# Replacing residues in an antibody Fv against a DUF1737 domain-containing protein

Target, DUF1737 domain-containing protein: MYTTPDDRPIYRLLTGKDDRAFCERVSEALVQGWRLYGSPAMTFDANEGCVKVAQAVVWHEADVLKG

Starting Fv, with heavy (HC) and light (LC) chains each numbered sequentially: VH: EVQLVESGGGLVQPGGSLRLSCAASGFTIDLYTMNWVRQAPGKGLEWVGEIDDDPDNPTTHYAESVKGRFTISRDDSKNSLYLQMNSLKTEDTAVYYCARIKTWLSKSKRTIRIMDPWGQGTTVTVSS VL: DIVMTQTPLSLSVTPGQPASISCKSSQSLLRRGGYTFLNWVLQKPGQSPQRLIYEVSNRFSGVPDRFSGSGSGTDFTLKISRVEAEDVGVYYCMQLTRPPTFGQGTKLEIK

In silico complex, binder last:
């Protein structure tokens, strides 16, 4: 229904390991124009033996078009 | 600094296969639609295909001239883009570039959409 | 697909003289929200394409102000007010909807 001006979804769930690279990816998304939506979520991935994180982001509402 | 580097080009016979790689640095490819563009000797630029940034089920689109023969994939953990080329034809001879579609929100709250960066290209020659 | 047609395909210019390149699309590039995703790139001899102009008329940082873009709808123009030796190469317009498409290129040479 609503999209960015270049026809992308306005919602994205960023996921990764609980590490610096994930923080840098979230930071890159914020600079691009995404905004944080809600608190991060975390879970332990027993197969990889590490914590996985997720952060929802939404595109800035000032630049969202009804499709 | 952002950079794309292609590799895997070479000489191959018609009907053969080749896999190209594109390594990204200075940015994470999982936030961007990635493209392959080719340029036959002495000719202009031709879009080959794209893979979007959907984290679970990325959508691919291809030029009609390569559909069914070429497959684009991405490995976000290696920050890399791939082009699998099968059933190669002599008309597939070209320099192959990977390129990013960069989309961002300007200070004036307008979306800017560009194709940047481009890699240096890798040469594929399909010849008997 | 949107066909992009460039004229001329080749241009030979005396240094210091202006150059003008036309790019026409097979359908309007004007989108909802007033966007026109029309870009210009330059491919210098032996190099990959490099960015010049985005959204019709906006120069990228580092692009000299002798380059200007204009147009709307289906008709677009790239102008170089005074051609210099480093401007040689092939100029492409491209539109960045789906799929992206390119003009045939305009080769600029110094005579």
């Amino acid at each position: 229904m609503y999209t960015t001006p270049d026809d992308r979804p306005i919602y994205r769930l960023l996921t990764g390991k609980d590490d610096r690279a994930f923080c840098e990816r979230v930071s890159e998304a914020l600079v691009q124009g995404w905004r944080l939506y809600g608190s991060p979520a975390m879970t332990f991935d027993a197969n990889e033996g590490c914590v996985k994180v997720a952060q929802a982001v939404v595109w800035h509402e000032a630049d969202v078009l009804k499709g | 600094e952002v950079q794309l580097v292609e590799s895997g080009g070479g000489l191959v016979q018609p009907g053969g296969s080749l896999r190209l790689s594109c390594a990204a640095s200075g940015f994470t490819i999982d936030l961007y639609t990635m493209n392959w563009v080719r340029q036959a000797p002495g000719k202009g630029l031709e879009w080959v295909g794209e893979i979007d940034d959907d984290p679970d089920n990325p959508t691919t689109h291809y030029a009609e001239s390569v559909k069914g023969r070429f497959t684009i994939s991405r490995d976000d953990s290696k920050n890399s883009l791939y082009l699998q080329m099968n059933s190669l034809k002599t008309e597939d001879t070209a320099v192959y570039y990977c390129a990013r579609i960069k989309t961002w929100l300007s200070k004036s709250k307008r979306t800017i959409r560009i194709m940047d960066p481009w890699g240096q290209g890798t040469t594929v020659t399909v010849s008997s | 697909d949107i066909v992009m047609t460039q004229t001329p395909l080749s241009l030979s210019v005396t240094p210091g003289q202006p150059a003008s390149i036309s790019c026409k699309s097979s359908q309007s590039l004007l989108r909802r929200g007033g966007y026109t995703f029309l870009n210009w790139v330059l491919q210098k001899p032996g190099q990959s394409p490099q960015r010049l102009i985005y959204e019709v008329s906006n120069r990228f940082s580092g692009v000299p102000d002798r380059f200007s873009g204009s147009g709307s709808g289906t008709d677009f123009t790239l102008k170089i007010s005074r051609v210099e030796a480093e401007d040689v190469g092939v100029y492409y317009c491209m539109q960045l909807t789906r799929p992206p498409t390119f003009g045939q290129g305009t080769k600029l040479e110094i005579k």

Every structure here is a computed model, and every binding outcome is a prediction drawn from those models rather than a measurement.

## Variant 1

Problem: In the starting design, our first reference, LC G33 in CDR-L1 only grazes target L65. What does LC G33Y do?

Solution: Predicted affinity decreases, so the reference stays. The tyrosine packs against target P5 and E61, but the Fv shifts, losing hydrogen bonds from HC T28 to target E28 and from HC T103 to target D6. Accommodating the ring may cost more than it returns.

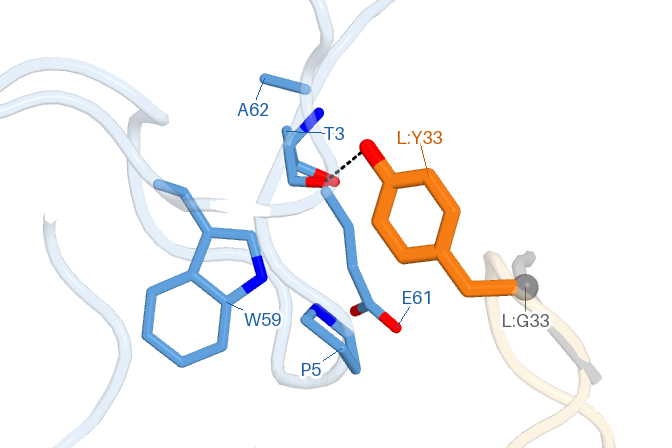
LC G33Y near target P5 and E61, with the old binder overlaid on the new pose (old side chain gray, new orange, target residues blue). In every panel, a dashed line is a polar contact in that particular model; the text follows the consensus of the predictions, so the two can differ.

## Variant 2

Problem: In CDR-H1, HC F27 brushes target E28, HC L31 packs against target E28 and A29, and HC Y32 hydrogen-bonds to target E28. How do HC F27V, L31R and Y32R fare together?

Solution: They are expected to reduce affinity sharply and are discarded. The complex cannot be modeled reliably, so contacts offer no explanation. Placing arginines near a glutamate evidently does not guarantee a gain.

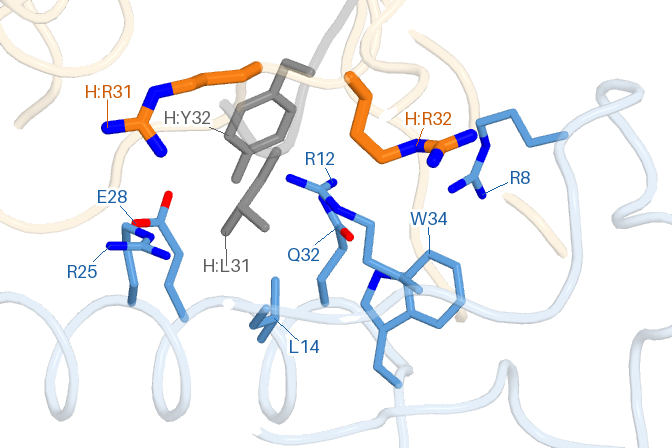
HC L31R and Y32R, overlaid on the earlier pose near target R25, E28 and Q32.

## Variant 3

Problem: HC T28 in CDR-H1 lies against target R25 and hydrogen-bonds to target E28 through backbone and side chain. What follows from HC T28R?

Solution: Predicted affinity increases, and this becomes the reference. In a shifted pose, the arginine forms a salt bridge with target E24, packs against target A21 and hydrogen-bonds to its backbone. This grip on the helix probably outweighs repulsion from nearby target R25.

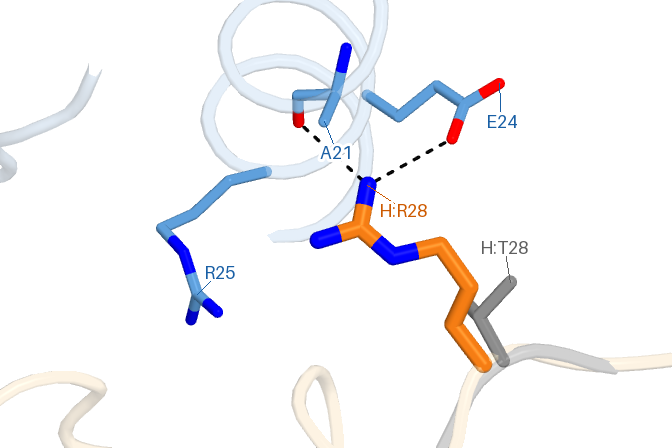
HC T28R beside target A21, E24 and R25, with the old binder overlaid on the new pose.

## Variant 4

Problem: HC P55 in CDR-H2 rests against target R25. Does HC P55K make a difference?

Solution: Predicted affinity is essentially unchanged, and proline stays. The lysine packs against target G16, while HC D54 gains salt bridges to target R8 and R12. These added contacts bring no clear net benefit.

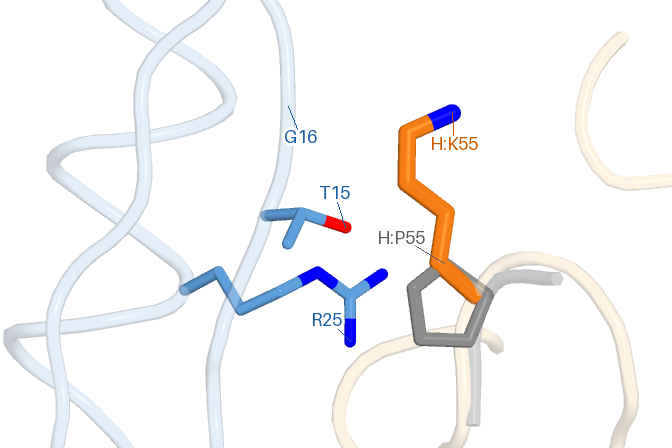
HC P55K with target T15, G16 and R25.

## Variant 5

Problem: HC R28 holds target A21 and E24, whereas HC I112 and LC L30 make no lasting target contact. What happens with HC R28T, HC I112V and LC L30V?

Solution: Predicted affinity decreases, and none is kept. The pose shifts, with threonine returning to target R25 and E28 and neither valine engaging. Losing the arginine is the likeliest cause, given variant 3, although the valines could act indirectly.

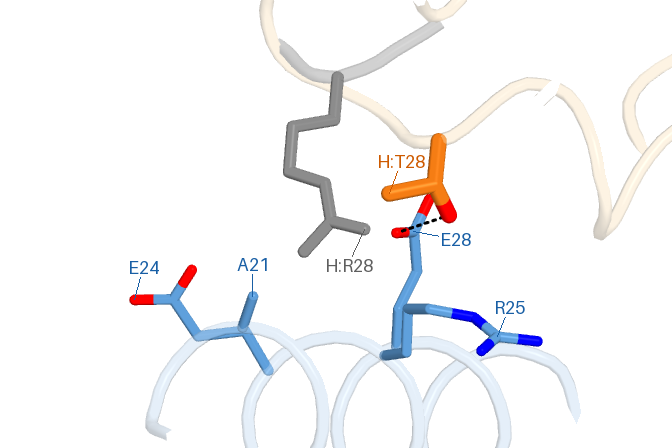
HC R28T with target A21, E24, R25 and E28.

## Variant 6

Problem: HC R28 pairs with target E24. In CDR-H3, HC K107 has no stable contact and HC K109 sits near the similarly charged target R35. What do HC R28T, K107R and K109G do?

Solution: A large decrease in affinity is predicted, so the reference stands. Threonine hydrogen-bonds to target E28, the new arginine finds no partner, and glycine skims target H60 and E61. Any relief of repulsion seems outweighed, perhaps by the lost helix contacts and a looser loop.

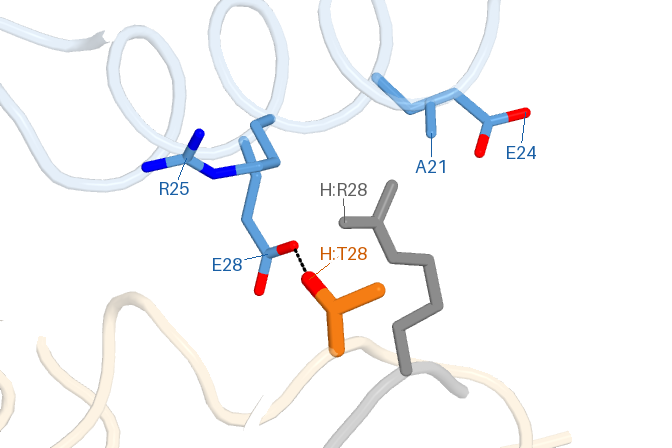
HC R28T beside target A21, E24 and E28.

## Variant 7

Problem: HC L31 packs against target R25 and E28, HC P55 meets target R25, and LC Y35 touches and hydrogen-bonds to target E61. What is expected from HC L31G, HC P55D and LC Y35F?

Solution: Predicted affinity decreases steeply, and all are dropped. Aspartate bonds with target T15 and R25, but glycine retains only a backbone hydrogen bond to target Q32. Phenylalanine, lacking the hydroxyl, trades target E61 for P5. HC R28 also loses target A21 and E24, which may explain much of the decline, though no single replacement can be blamed.

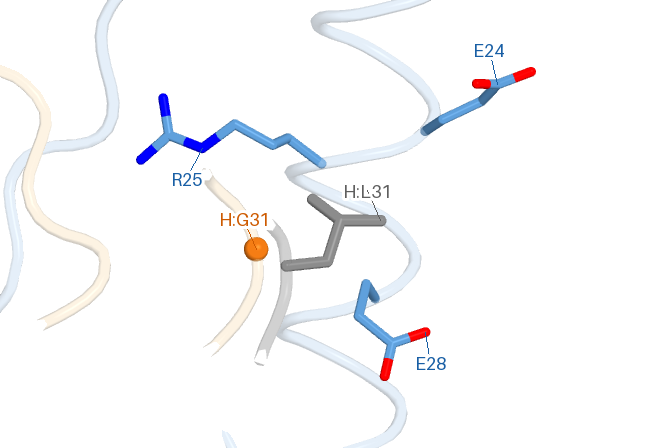
HC L31G with target E24, R25 and E28.

## Variant 8

Problem: HC R113 in CDR-H3 lies against target P5 and forms a salt bridge with target D6. How does HC R113K compare?

Solution: Predicted affinity holds steady, and arginine remains. Lysine keeps the salt bridge and packs against target D6, suggesting that either positive side chain serves here.

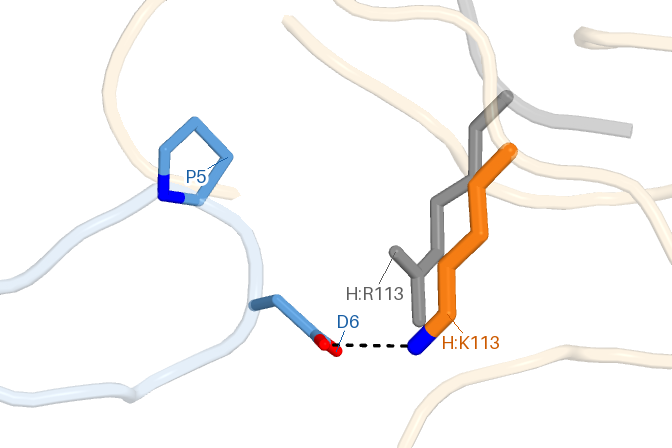
HC R113K with target P5 and D6.

## Variant 9

Problem: HC R28 grips target A21 and E24. In CDR-H3, HC L105 packs against target G33 and H60 and shares a backbone hydrogen bond with target V31, while HC R110 has no persistent contact. What about HC R28T, L105P and R110K?

Solution: The set is expected to reduce affinity greatly and is not kept. No dependable binding pose emerges. Proline lacks an amide hydrogen and restricts the backbone, so it might disrupt the pairing with target V31, but its effect cannot be separated from the others.

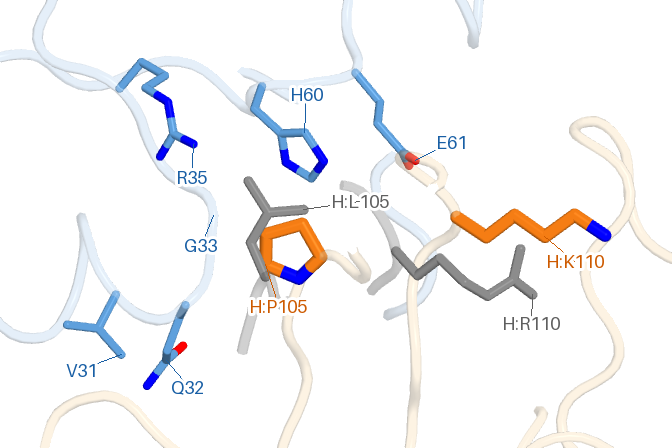
HC L105P and R110K near target V31, G33 and H60.

## Variant 10

Problem: HC Y32 both packs against and hydrogen-bonds to target E28. What does HC Y32H change?

Solution: This replacement is expected to enhance affinity and joins the reference. Histidine keeps the packing without the hydrogen bond. Elsewhere, HC T111 reaches target W59 and LC R31 bonds to the backbone of target P5. The smaller ring may let the loops settle better, although variant 8 gains those contacts without benefit.

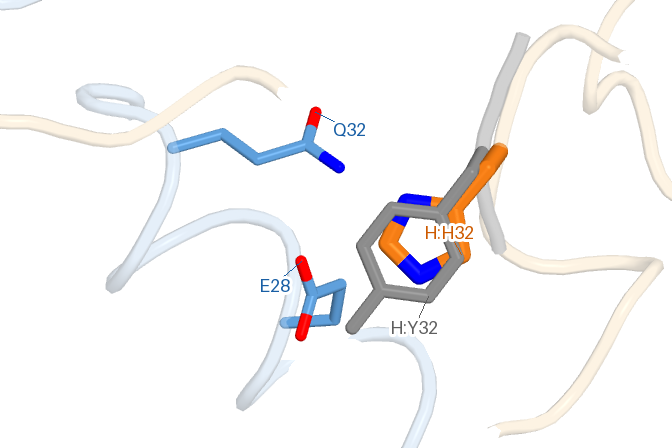
HC Y32H with target E28 and Q32.

## Variant 11

Problem: HC D56 hydrogen-bonds to target T15, HC T111 leans on target W59, and LC T97 in CDR-L3 has no regular partner. How do HC D56Y, HC T111M and LC T97R fare?

Solution: Little change in affinity is predicted, so the reference stays. Methionine spreads across target P5, D6 and W59, and arginine pairs with target D7. However, the hydrogen bond to target T15 disappears, as does that from LC Y35 to target E61. Gains and losses may cancel.

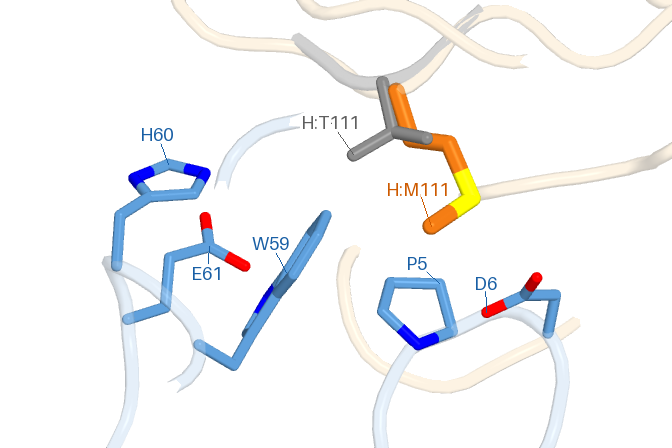
HC T111M with target P5, D6 and W59.

## Variant 12

Problem: HC T33 in CDR-H1 and HC D54 in CDR-H2 lack stable target contacts, while HC P55 touches target R25. What results from HC T33F, D54E and P55K?

Solution: Predicted affinity increases, and all three enter the reference. Phenylalanine packs against target R8, glutamate forms salt bridges with target R8 and R12, and lysine lies against target G16 and R25. An aromatic face and a longer acidic side chain plausibly suit these arginines. HC P55K alone is neutral in variant 4, so the gain probably needs at least one of the others.

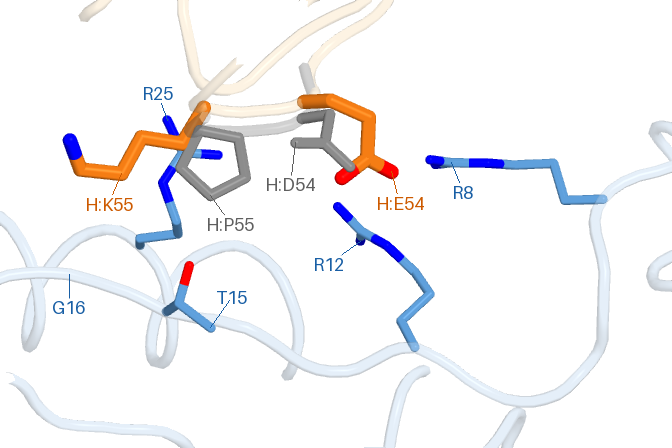
HC P55K and D54E with target R8, R12, G16 and R25.

## Variant 13

Problem: HC R28 engages target A21 and E24, HC H32 rests on target E28, and LC R32 grazes target T3 and P5. What do HC R28T, HC H32Y and LC R32K do?

Solution: Predicted affinity decreases sharply, leaving the reference in place. Threonine makes no lasting contact, tyrosine regains its hydrogen bond to target E28, and lysine brushes target Y2. Undoing two individually favorable replacements is the likely cause.

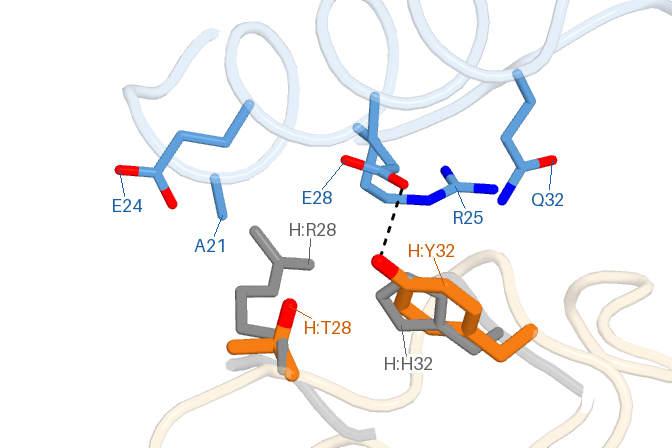
HC R28T and H32Y with target A21, E24 and E28.

## Variant 14

Problem: HC R28 contacts target A21 and E24, HC F33 covers target R8, and HC K55 meets target G16 and R25. What follows from HC R28T, F33I and K55P?

Solution: Together they are expected to reduce affinity substantially, and none carries forward. Threonine disengages, while isoleucine and proline scarcely reach target R8 and R12, respectively. Weaker contact at all three sites may contribute.

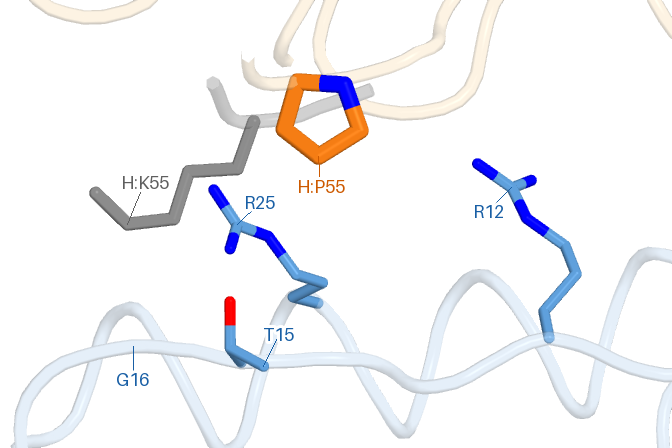
HC K55P with target R12, G16 and R25.

## Variant 15

Problem: LC R32 in CDR-L1 makes only glancing contact with target T3 and P5. What does LC R32K do alone?

Solution: Predicted affinity stays about level, and arginine is retained. Lysine adds a hydrogen bond to target T3, apparently of little value. This points to the HC replacements as the source of the loss in variant 13.

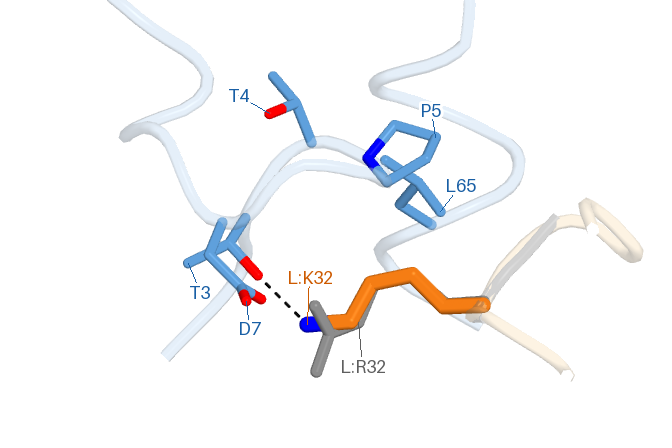
LC R32K with target T3, T4 and P5.

## Variant 16

Problem: HC R28 bonds to target E24 and the backbone of target A21, but lies near the positive target R25. What is the effect of HC R28S?

Solution: Predicted affinity decreases greatly, so arginine stays. Serine finds no steady partner, the backbones of HC D30 and D53 lose hydrogen bonds to target R25, and HC K55 leaves target G16. This single replacement suggests that the long arginine also helps seat both loops.

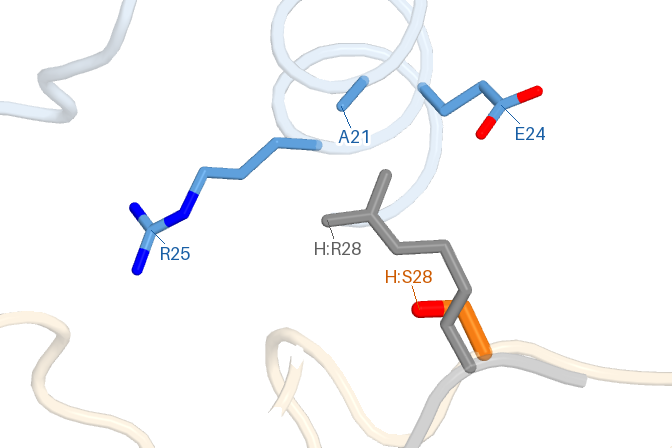
HC R28S with target A21, E24 and R25.

## Variant 17

Problem: LC F37 in CDR-L1 packs against target P5. How does LC F37L compare?

Solution: No appreciable change in affinity is predicted, and phenylalanine stays. Leucine hardly reaches target P5 and LC Y35 loses its hydrogen bond to target E61. A new bond from HC R113 to the backbone of target P5 may compensate.

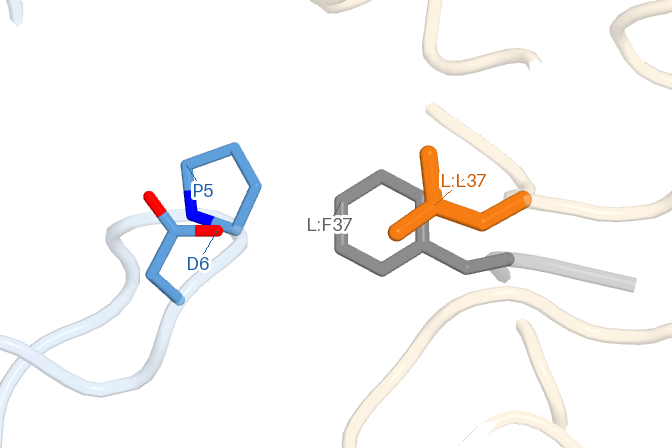
LC F37L with target P5 and D6.

## What the target wants from a binder

The best design is variant 12, carrying HC T28R, Y32H, T33F, D54E and P55K. Its predicted affinity is far above that of the start, and its interface is modeled with confidence.

Final sequence: VH: EVQLVESGGGLVQPGGSLRLSCAASGFRIDLHFMNWVRQAPGKGLEWVGEIDDEKDNPTTHYAESVKGRFTISRDDSKNSLYLQMNSLKTEDTAVYYCARIKTWLSKSKRTIRIMDPWGQGTTVTVSS VL: DIVMTQTPLSLSVTPGQPASISCKSSQSLLRRGGYTFLNWVLQKPGQSPQRLIYEVSNRFSGVPDRFSGSGSGTDFTLKISRVEAEDVGVYYCMQLTRPPTFGQGTKLEIK

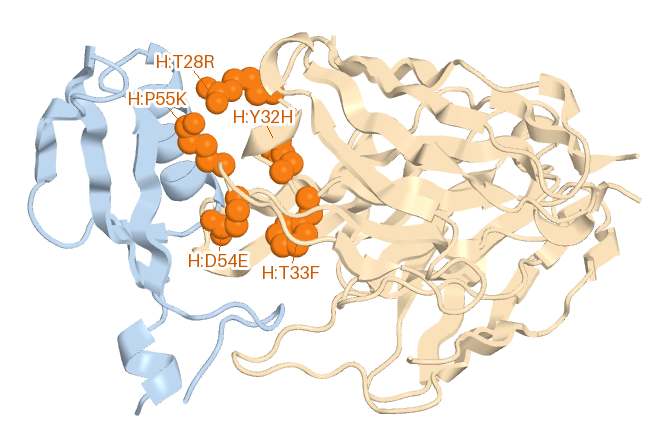
The final complex, with the target pale blue, the binder pale orange and side chains that differ from the start as orange spheres.

Most clearly, the predictions favor arginine at HC 28, reaching target A21 and E24. Along the same helix, they prefer histidine to tyrosine at HC 32, beside a packing leucine at HC 31 and an aspartate at HC 30 that pairs with target R25. They also favor an aromatic HC 33, glutamate at HC 54 and lysine at HC 55 as a group, with HC D53 and E54 meeting target R8 and R12.

The rest of the modeled interface rests on HC L105 pairing with the backbone of target V31, positive side chains at HC 113 and LC 31 facing target D6 and D7, and LC Y35 against target P5 and E61. Conservative replacements at HC 113, LC 32 and LC 37 are tolerated.

The predictions disfavor serine or threonine at HC 28 and tyrosine at LC 33. Glycine or arginine at HC 31 and proline at HC 105 also warrant caution, though they appear only in combinations. Added contacts alone often leave predicted affinity unchanged, so each should be weighed against what is lost elsewhere.